Side-chain edits in a minibinder against a CENP-V/GFA domain protein

This site on a CENP-V/GFA domain-containing protein from Gammaproteobacteria mixes aliphatic and aromatic side chains with acidic and polar ones, spread over strands and loops. A binder has to cover the nonpolar surface while leaving each charged group access to water or a suitable partner.

The target sequence is: MENKTTGGCLCGQFRFETSSELIAPHFCHCGDCRKLYGAVGAGFVVLEDQTSMTGDLSIYETNGDSGNRKQHLFCGVCGTPVGERVDAYPGTLVFTPGTLDNPEAFVPEAHFWVSKKAPWTRLDDSLSQLDTQPEG

The starting minibinder, 87 residues long, is: SYTDRVIAILQEYSYHPDLYVLMKFVQAMRKRIRKLRRMIRELKAAGMSGEAKREIKRNRRALKKMKATLMRIMNIALALVEEVKNQ

Predicted complex (target, then binder):
């Protein structure tokens, strides 16, 4: 019997259910995430073929490095930032942990893009801090 | 195996956020492939009824797609490793 993870937007018109494990749960300090999510980004990756969705999502599209497409998904009714599709990760969906019905399901493993962190965001945990170069 | 060697390479470069994600994605796909192979073996061991044969066929089709996806992901990850090495 498979466990299912569930979530959705604030107004409830968008919902998801997944039997995927939550892959690479993280915080993201890049500038795009700061603007999109208000302070700091956070996400986890699920396998799309293990995930079902109802309702509708609006899309804001950006072209990443070398023209790679990134689709930022949000609820067009309530504005909830739901997640992303990223061309570099085919066959996946990225969801924000704020969409989870059970917030304890999100157990972050790392901080991404720490060189881009805003000065008012403080890291006082022991999670890995990742960027383009090894530390040390 | 080839997948194991790719994971070892990605672990060396997993300080990079995208390679961390891609490494975890490769590991997740390997886990799914192992699970699906086990399910096929169990169906065969339980007897080859008409229902079991149809389920095996569906699972083998899914397995083929997952293996193709895994190869694609590993190629993307190794290309990024080469970019990171040249920085």

The binder meets the target through a loop carrying Y15 and H16, its second helix from P17 to R32, and part of its third helix. All structures and outcomes here reflect a computer model's view of the interface, not laboratory measurements. Each step makes one edit to the template, the best design so far, and is judged against it.

Step 1, D18E, brings no predicted change. Near the start of the second helix, aspartate hydrogen-bonds to target Y89, whereas the longer glutamate rests against target W113. Some polar contacts elsewhere fade, including the salt bridge from binder K31 to target E21, while binder I73 reaches target Y89. The starting design remains the template.

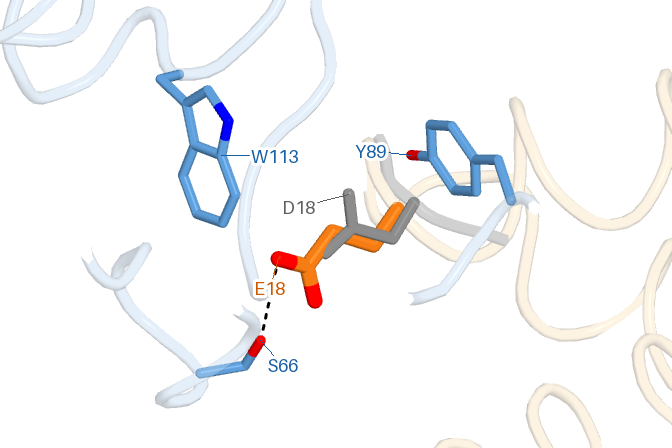
D18E with target S66, Y89 and W113, showing the old side chain in gray, the new one in orange and target residues in blue. These views use one predicted model apiece and draw its polar contacts as dashes; the description keeps to bonds found in a majority of the models.

Step 2, K31E, also leaves predicted binding about level. The salt bridge to target E21 disappears, and glutamate finds no lasting partner. Since even a charge reversal is tolerated, that ion pair probably contributes little. The template keeps K31.

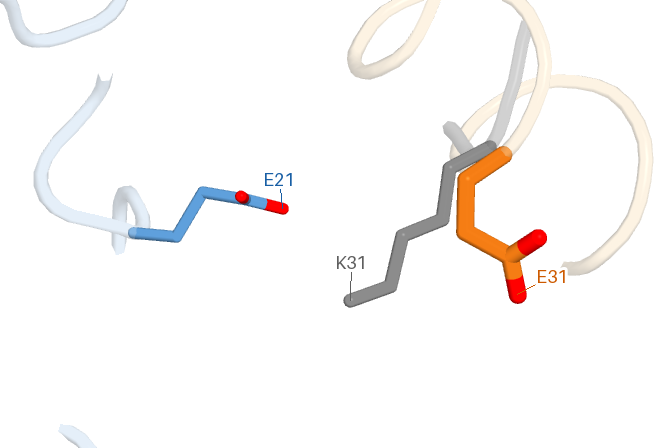
K31E beside target E21.

Step 3, I73V, gives a predicted gain. Isoleucine at this third-helix position has no consistent contact with the target, but valine sits against target P90. Removing a methylene may let the helix settle more comfortably on the proline ring, although binder R32 loses its hydrogen bond to target Q50. I73V enters the template.

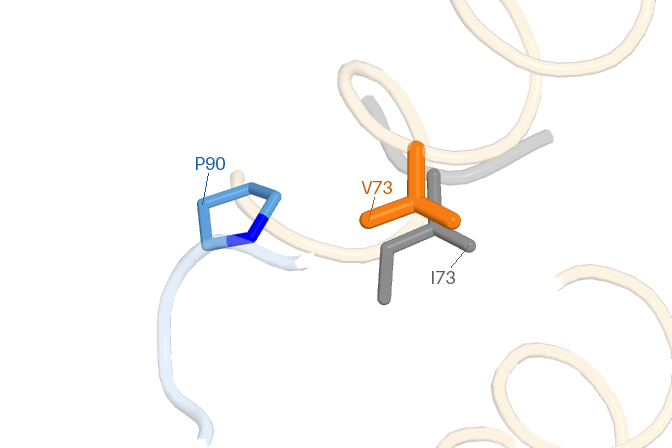
I73V beside target P90.

With A28M in step 4, the design is expected to be a weaker binder. Alanine on the second helix touches target I23, and methionine extends to target E21 and L47 as well. Contacts also shift farther away, with binder T69 leaving target P90 and binder I76 meeting it. The larger side chain may be crowding a close approach, so alanine stays.

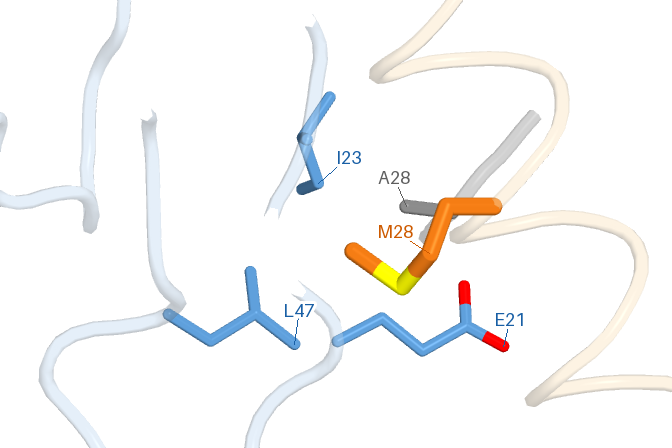
A28M among target E21, I23 and L47.

Step 5, Y15H, is predicted to be neutral. Histidine preserves this loop's backbone hydrogen bond with target D131 and its packing against target T132 and P134. It gives up target Q133 but hydrogen-bonds to the backbone of target T132. Either ring seems to serve, and the template is unchanged.

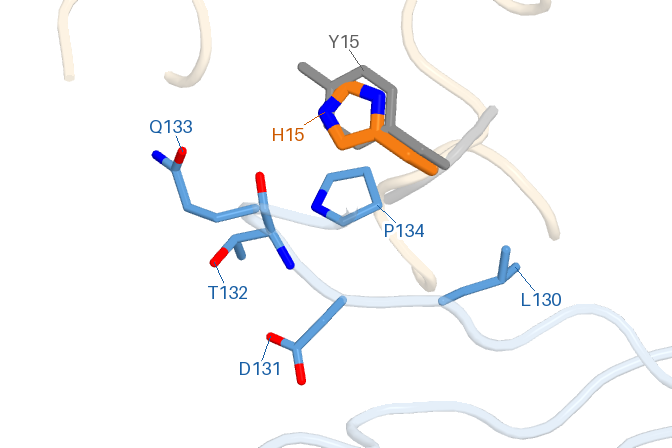
Y15H along target L130, D131, T132, Q133 and P134.

After K35Q in step 6, the design is expected to be a stronger binder. Lysine only grazes target E2, and glutamine only grazes target Q50, so direct contacts do not explain the result. The effect may be indirect: binder D18 hydrogen-bonds to target Y89, and binder F25 moves from target L47 and P90 to target I23 and V45. The template now carries I73V+K35Q.

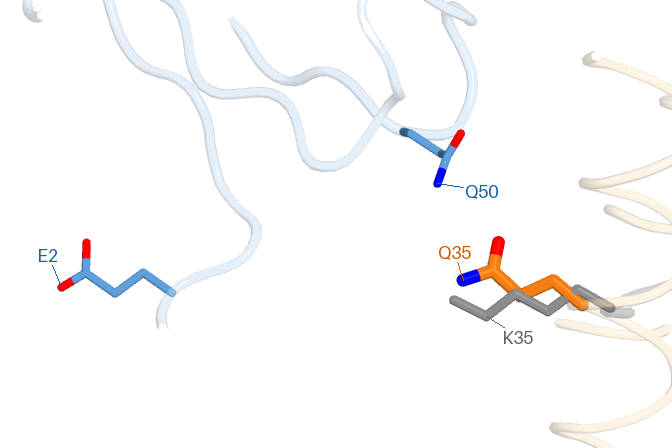
K35Q with target E2 and Q50.

Step 7, M29R, produces a large predicted loss. Methionine on the second helix lies against target L47, while arginine pairs with target D49 instead. Binder R32 loses its own salt bridge to that aspartate, and binder F25 comes away from target V45 and Y89. The new charge seems to take over an existing partner while disturbing nonpolar packing. The edit is dropped.

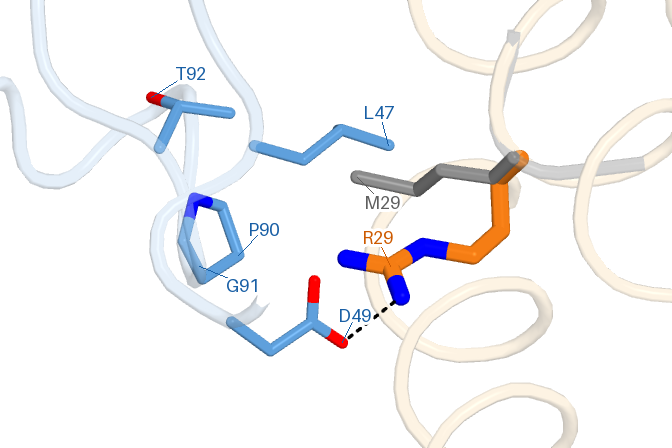
M29R with target L47, D49, P90, G91 and T92.

Step 8, F25H, makes little predicted difference. In the middle of the second helix, phenylalanine contacts target I23, V45, Y89 and T92. Histidine keeps target Y89 and T92, and both touches target P90 and hydrogen-bonds to its backbone. That bond may offset the lost nonpolar contacts, which include binder M29 with target L47. The template retains F25.

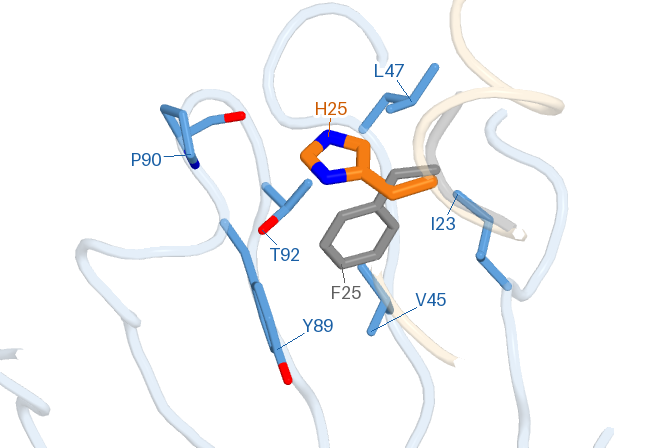
F25H among target I23, V45, L47, Y89, P90 and T92.

Step 9, L22F, yields neither a predicted gain nor a loss. Leucine already leans on target Y89, and phenylalanine adds target A88, while binder K24 forms a salt bridge with target E109. Leucine apparently covers enough of this loop, and it stays.

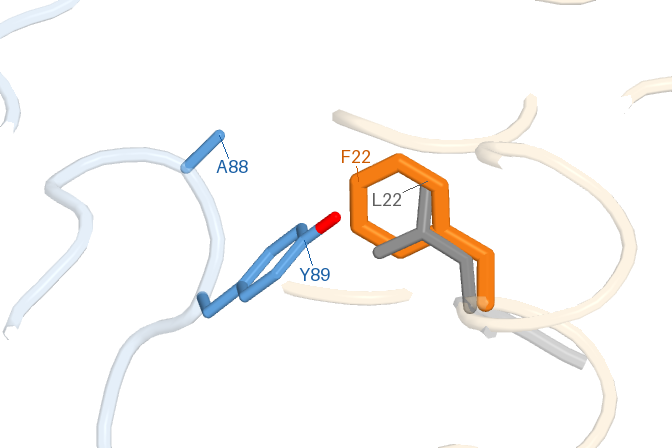
L22F beside target A88 and Y89.

Step 10, K24L, is a predicted loss. Both side chains rest on target A24, so the contacts alone offer no explanation. However, this second-helix lysine pairs with target E109 in the starting design and the L22F variant, suggesting that its charge helps even without a steady salt bridge. Lysine is kept.

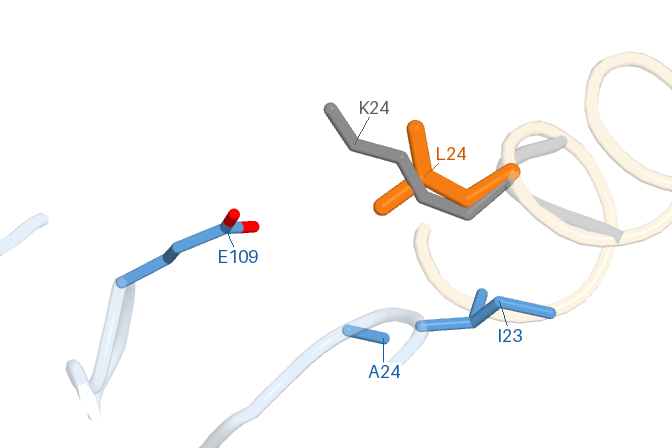
K24L with target I23, A24 and E109.

With V21A in step 11, predicted binding holds steady. Valine nestles against the rings of target Y89 and F112, whereas alanine merely brushes target A24 and Y89. This packing appears less important than its aromatic surroundings would suggest. The template keeps valine.

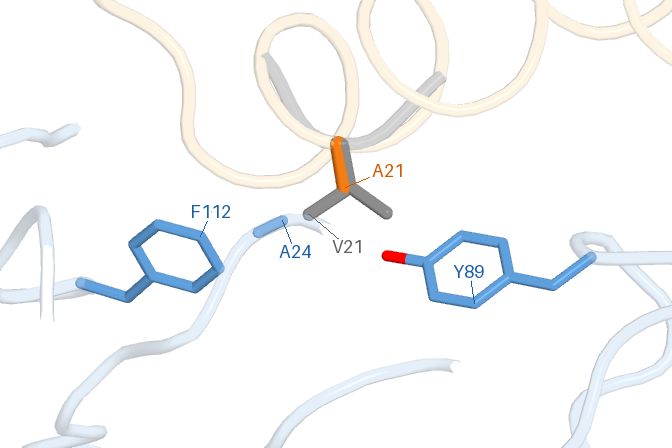
V21A with target A24, Y89 and F112.

Step 12, Y15I, is predicted to be on a par with the template, which stays as it is. Isoleucine exchanges target T132 and Q133 for target L130, retaining target P134 and the backbone hydrogen bond with target D131. Tyrosine, histidine and isoleucine all support that bond, so the main chain may matter more here than the side chain.

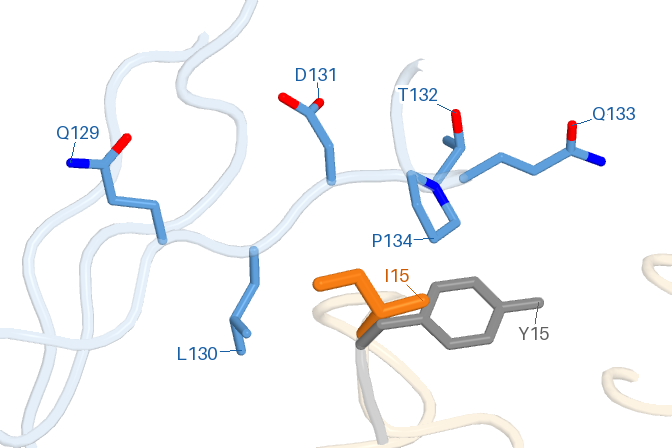
Y15I along target Q129, L130, D131, T132, Q133 and P134.

Step 13, M29L, has no appreciable predicted effect and is not adopted. Leucine makes only glancing contact with target L47, but binder F25 shifts from target I23 and V45 onto target L47 and P90, perhaps compensating. Set beside arginine, this suggests that staying nonpolar matters more at position 29 than exact shape.

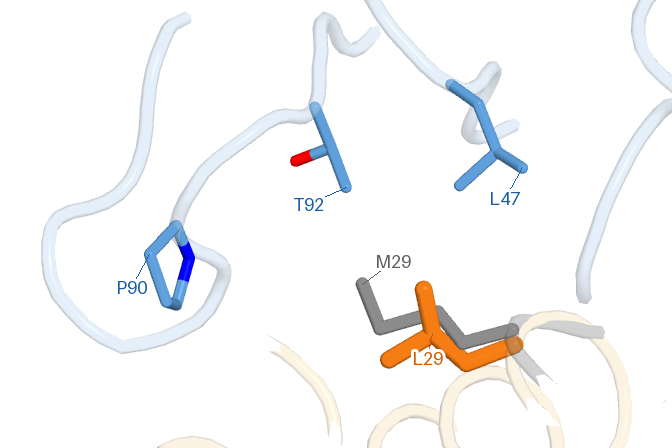
M29L with target L47, P90 and T92.

In step 14, K24W gives a design that is expected to be a much weaker binder. Tryptophan lies against target F112 and L130 instead of target A24, and the whole binder shifts. Binder Y15 loses its backbone bond with target D131 and its packing against target T132 and Q133. Beyond removing the charge, the bulky ring probably cannot fit the original arrangement. The edit is discarded.

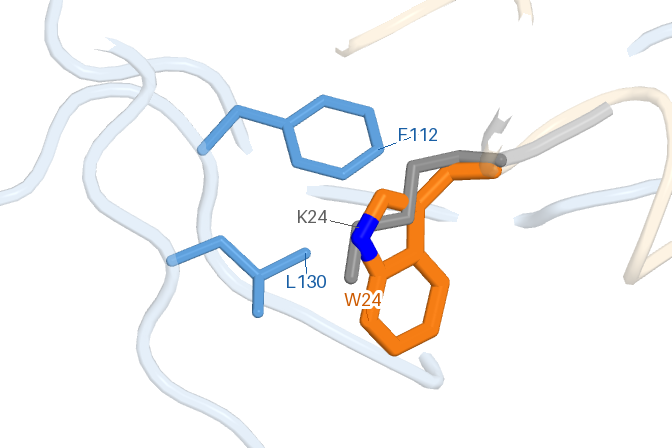
K24W with target F112 and L130, the old binder superimposed on the new pose.

Step 15, A28I, results in a predicted loss. Isoleucine touches target I23 just as alanine does, but binder F25 slips from target I23 and V45 to target L47, which binder M29 no longer reaches. As with methionine at position 28, extra volume seems to unsettle the surrounding fit. Alanine remains.

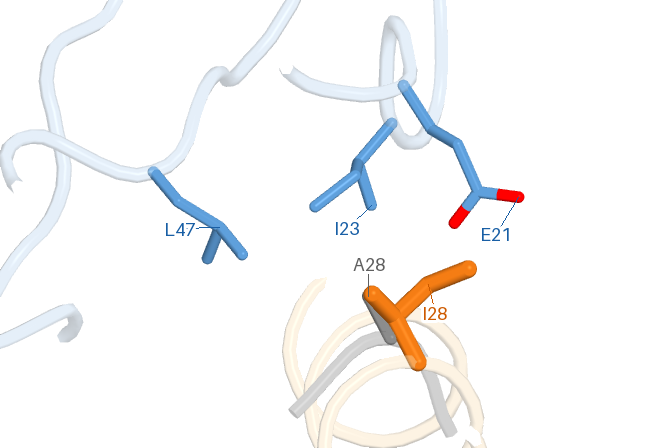
A28I among target E21, I23 and L47.

Step 16, D18Q, leaves the prediction essentially unchanged. Like glutamate, glutamine trades the hydrogen bond to target Y89 for contact with target W113. Neither that bond nor the negative charge appears essential, and the template keeps D18.

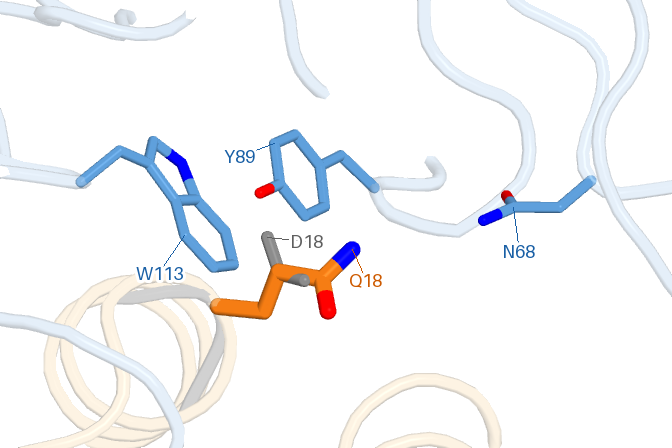
D18Q with target N68, Y89 and W113.

Step 17, A28K, brings a large predicted loss. Lysine still touches target I23 and adds a salt bridge to target E21, yet binder F25 loses target I23 and V45, and binder D18 loses its bond to target Y89. Crowding would account for all the replacements of this alanine, and a charge beside nonpolar surface may add to the cost. The template is unchanged.

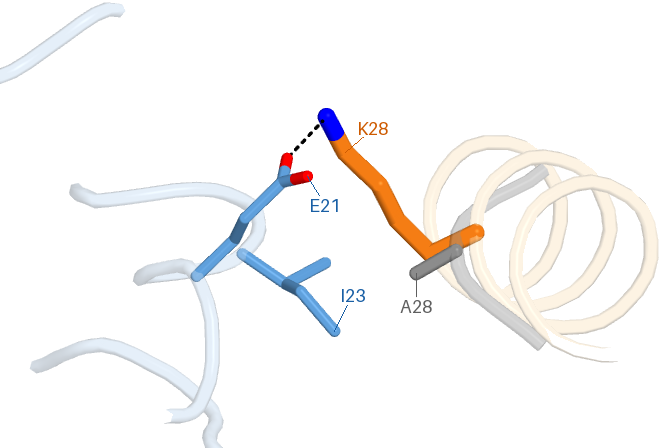
A28K beside target E21 and I23.

With K24M in step 18, the design is expected to be a weaker binder. Methionine maintains the contact with target A24, while binder M29 parts from target L47. Because methionine resembles lysine in size and flexibility, the result points again to the missing positive charge. K24 stays.

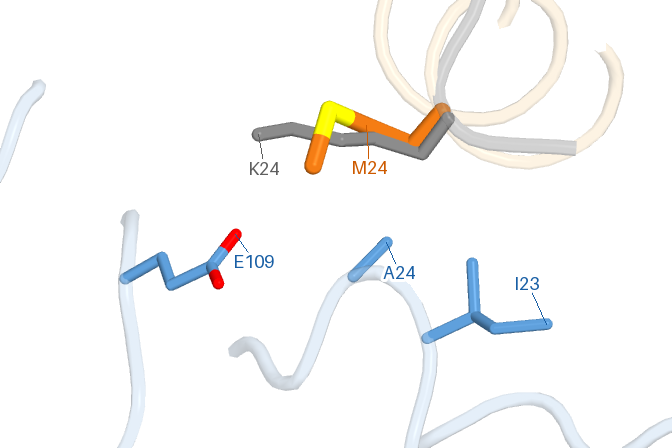
K24M with target I23, A24 and E109.

Step 19, F25I, gives a predicted gain. Isoleucine lets go of target I23 but holds target V45, Y89 and T92. Meanwhile binder M29 reaches target G91, and binder M66 on the third helix meets target D49. A compact, branched hydrocarbon may fit this largely nonpolar patch better than a phenylalanine or histidine ring. F25I joins the template.

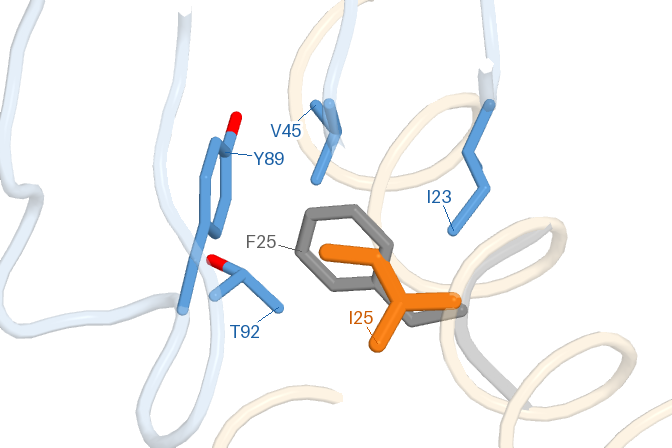
F25I among target I23, V45, Y89 and T92.

The best design overall is F25I+K35Q+I73V. Its interface is modelled with confidence, and it is expected to be a much stronger binder than the starting design.

Its sequence is: SYTDRVIAILQEYSYHPDLYVLMKIVQAMRKRIRQLRRMIRELKAAGMSGEAKREIKRNRRALKKMKATLMRVMNIALALVEEVKNQ

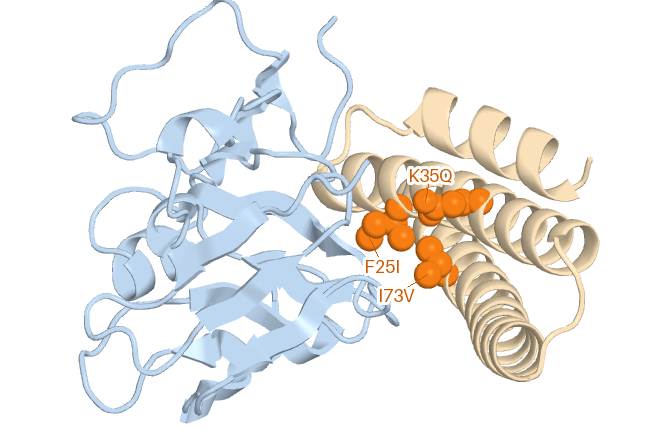
The final complex, with the target in pale blue, the binder in pale orange and the side chains of F25I+K35Q+I73V as orange spheres.

Against this target, the predictions favor a closely fitting helix with compact nonpolar side chains at its center. That means isoleucine at binder position 25 against target V45, Y89 and T92, alanine at 28 against target I23, and methionine or leucine at 29 near target L47. They also prefer lysine at 24 near target A24 and E109, valine at 73 against target P90, and glutamine at 35, though the reason for glutamine is unclear.

Around this center, binder Y15 and H16 pair with the backbone of target D131, binder P17 and Y20 cover target F112 and L130, and binder R32 pairs with target D49. Of these binder positions only 15 is varied, so the needs of the others are untested. Positions 15, 18, 21, 22 and 31 tolerate the replacements tried. The predictions argue against enlarging position 28, placing arginine at 29, or exchanging the lysine at 24 for a nonpolar side chain, especially a bulky one. A new salt bridge to an acidic target residue does not appear to be worth disturbing the packing beside it.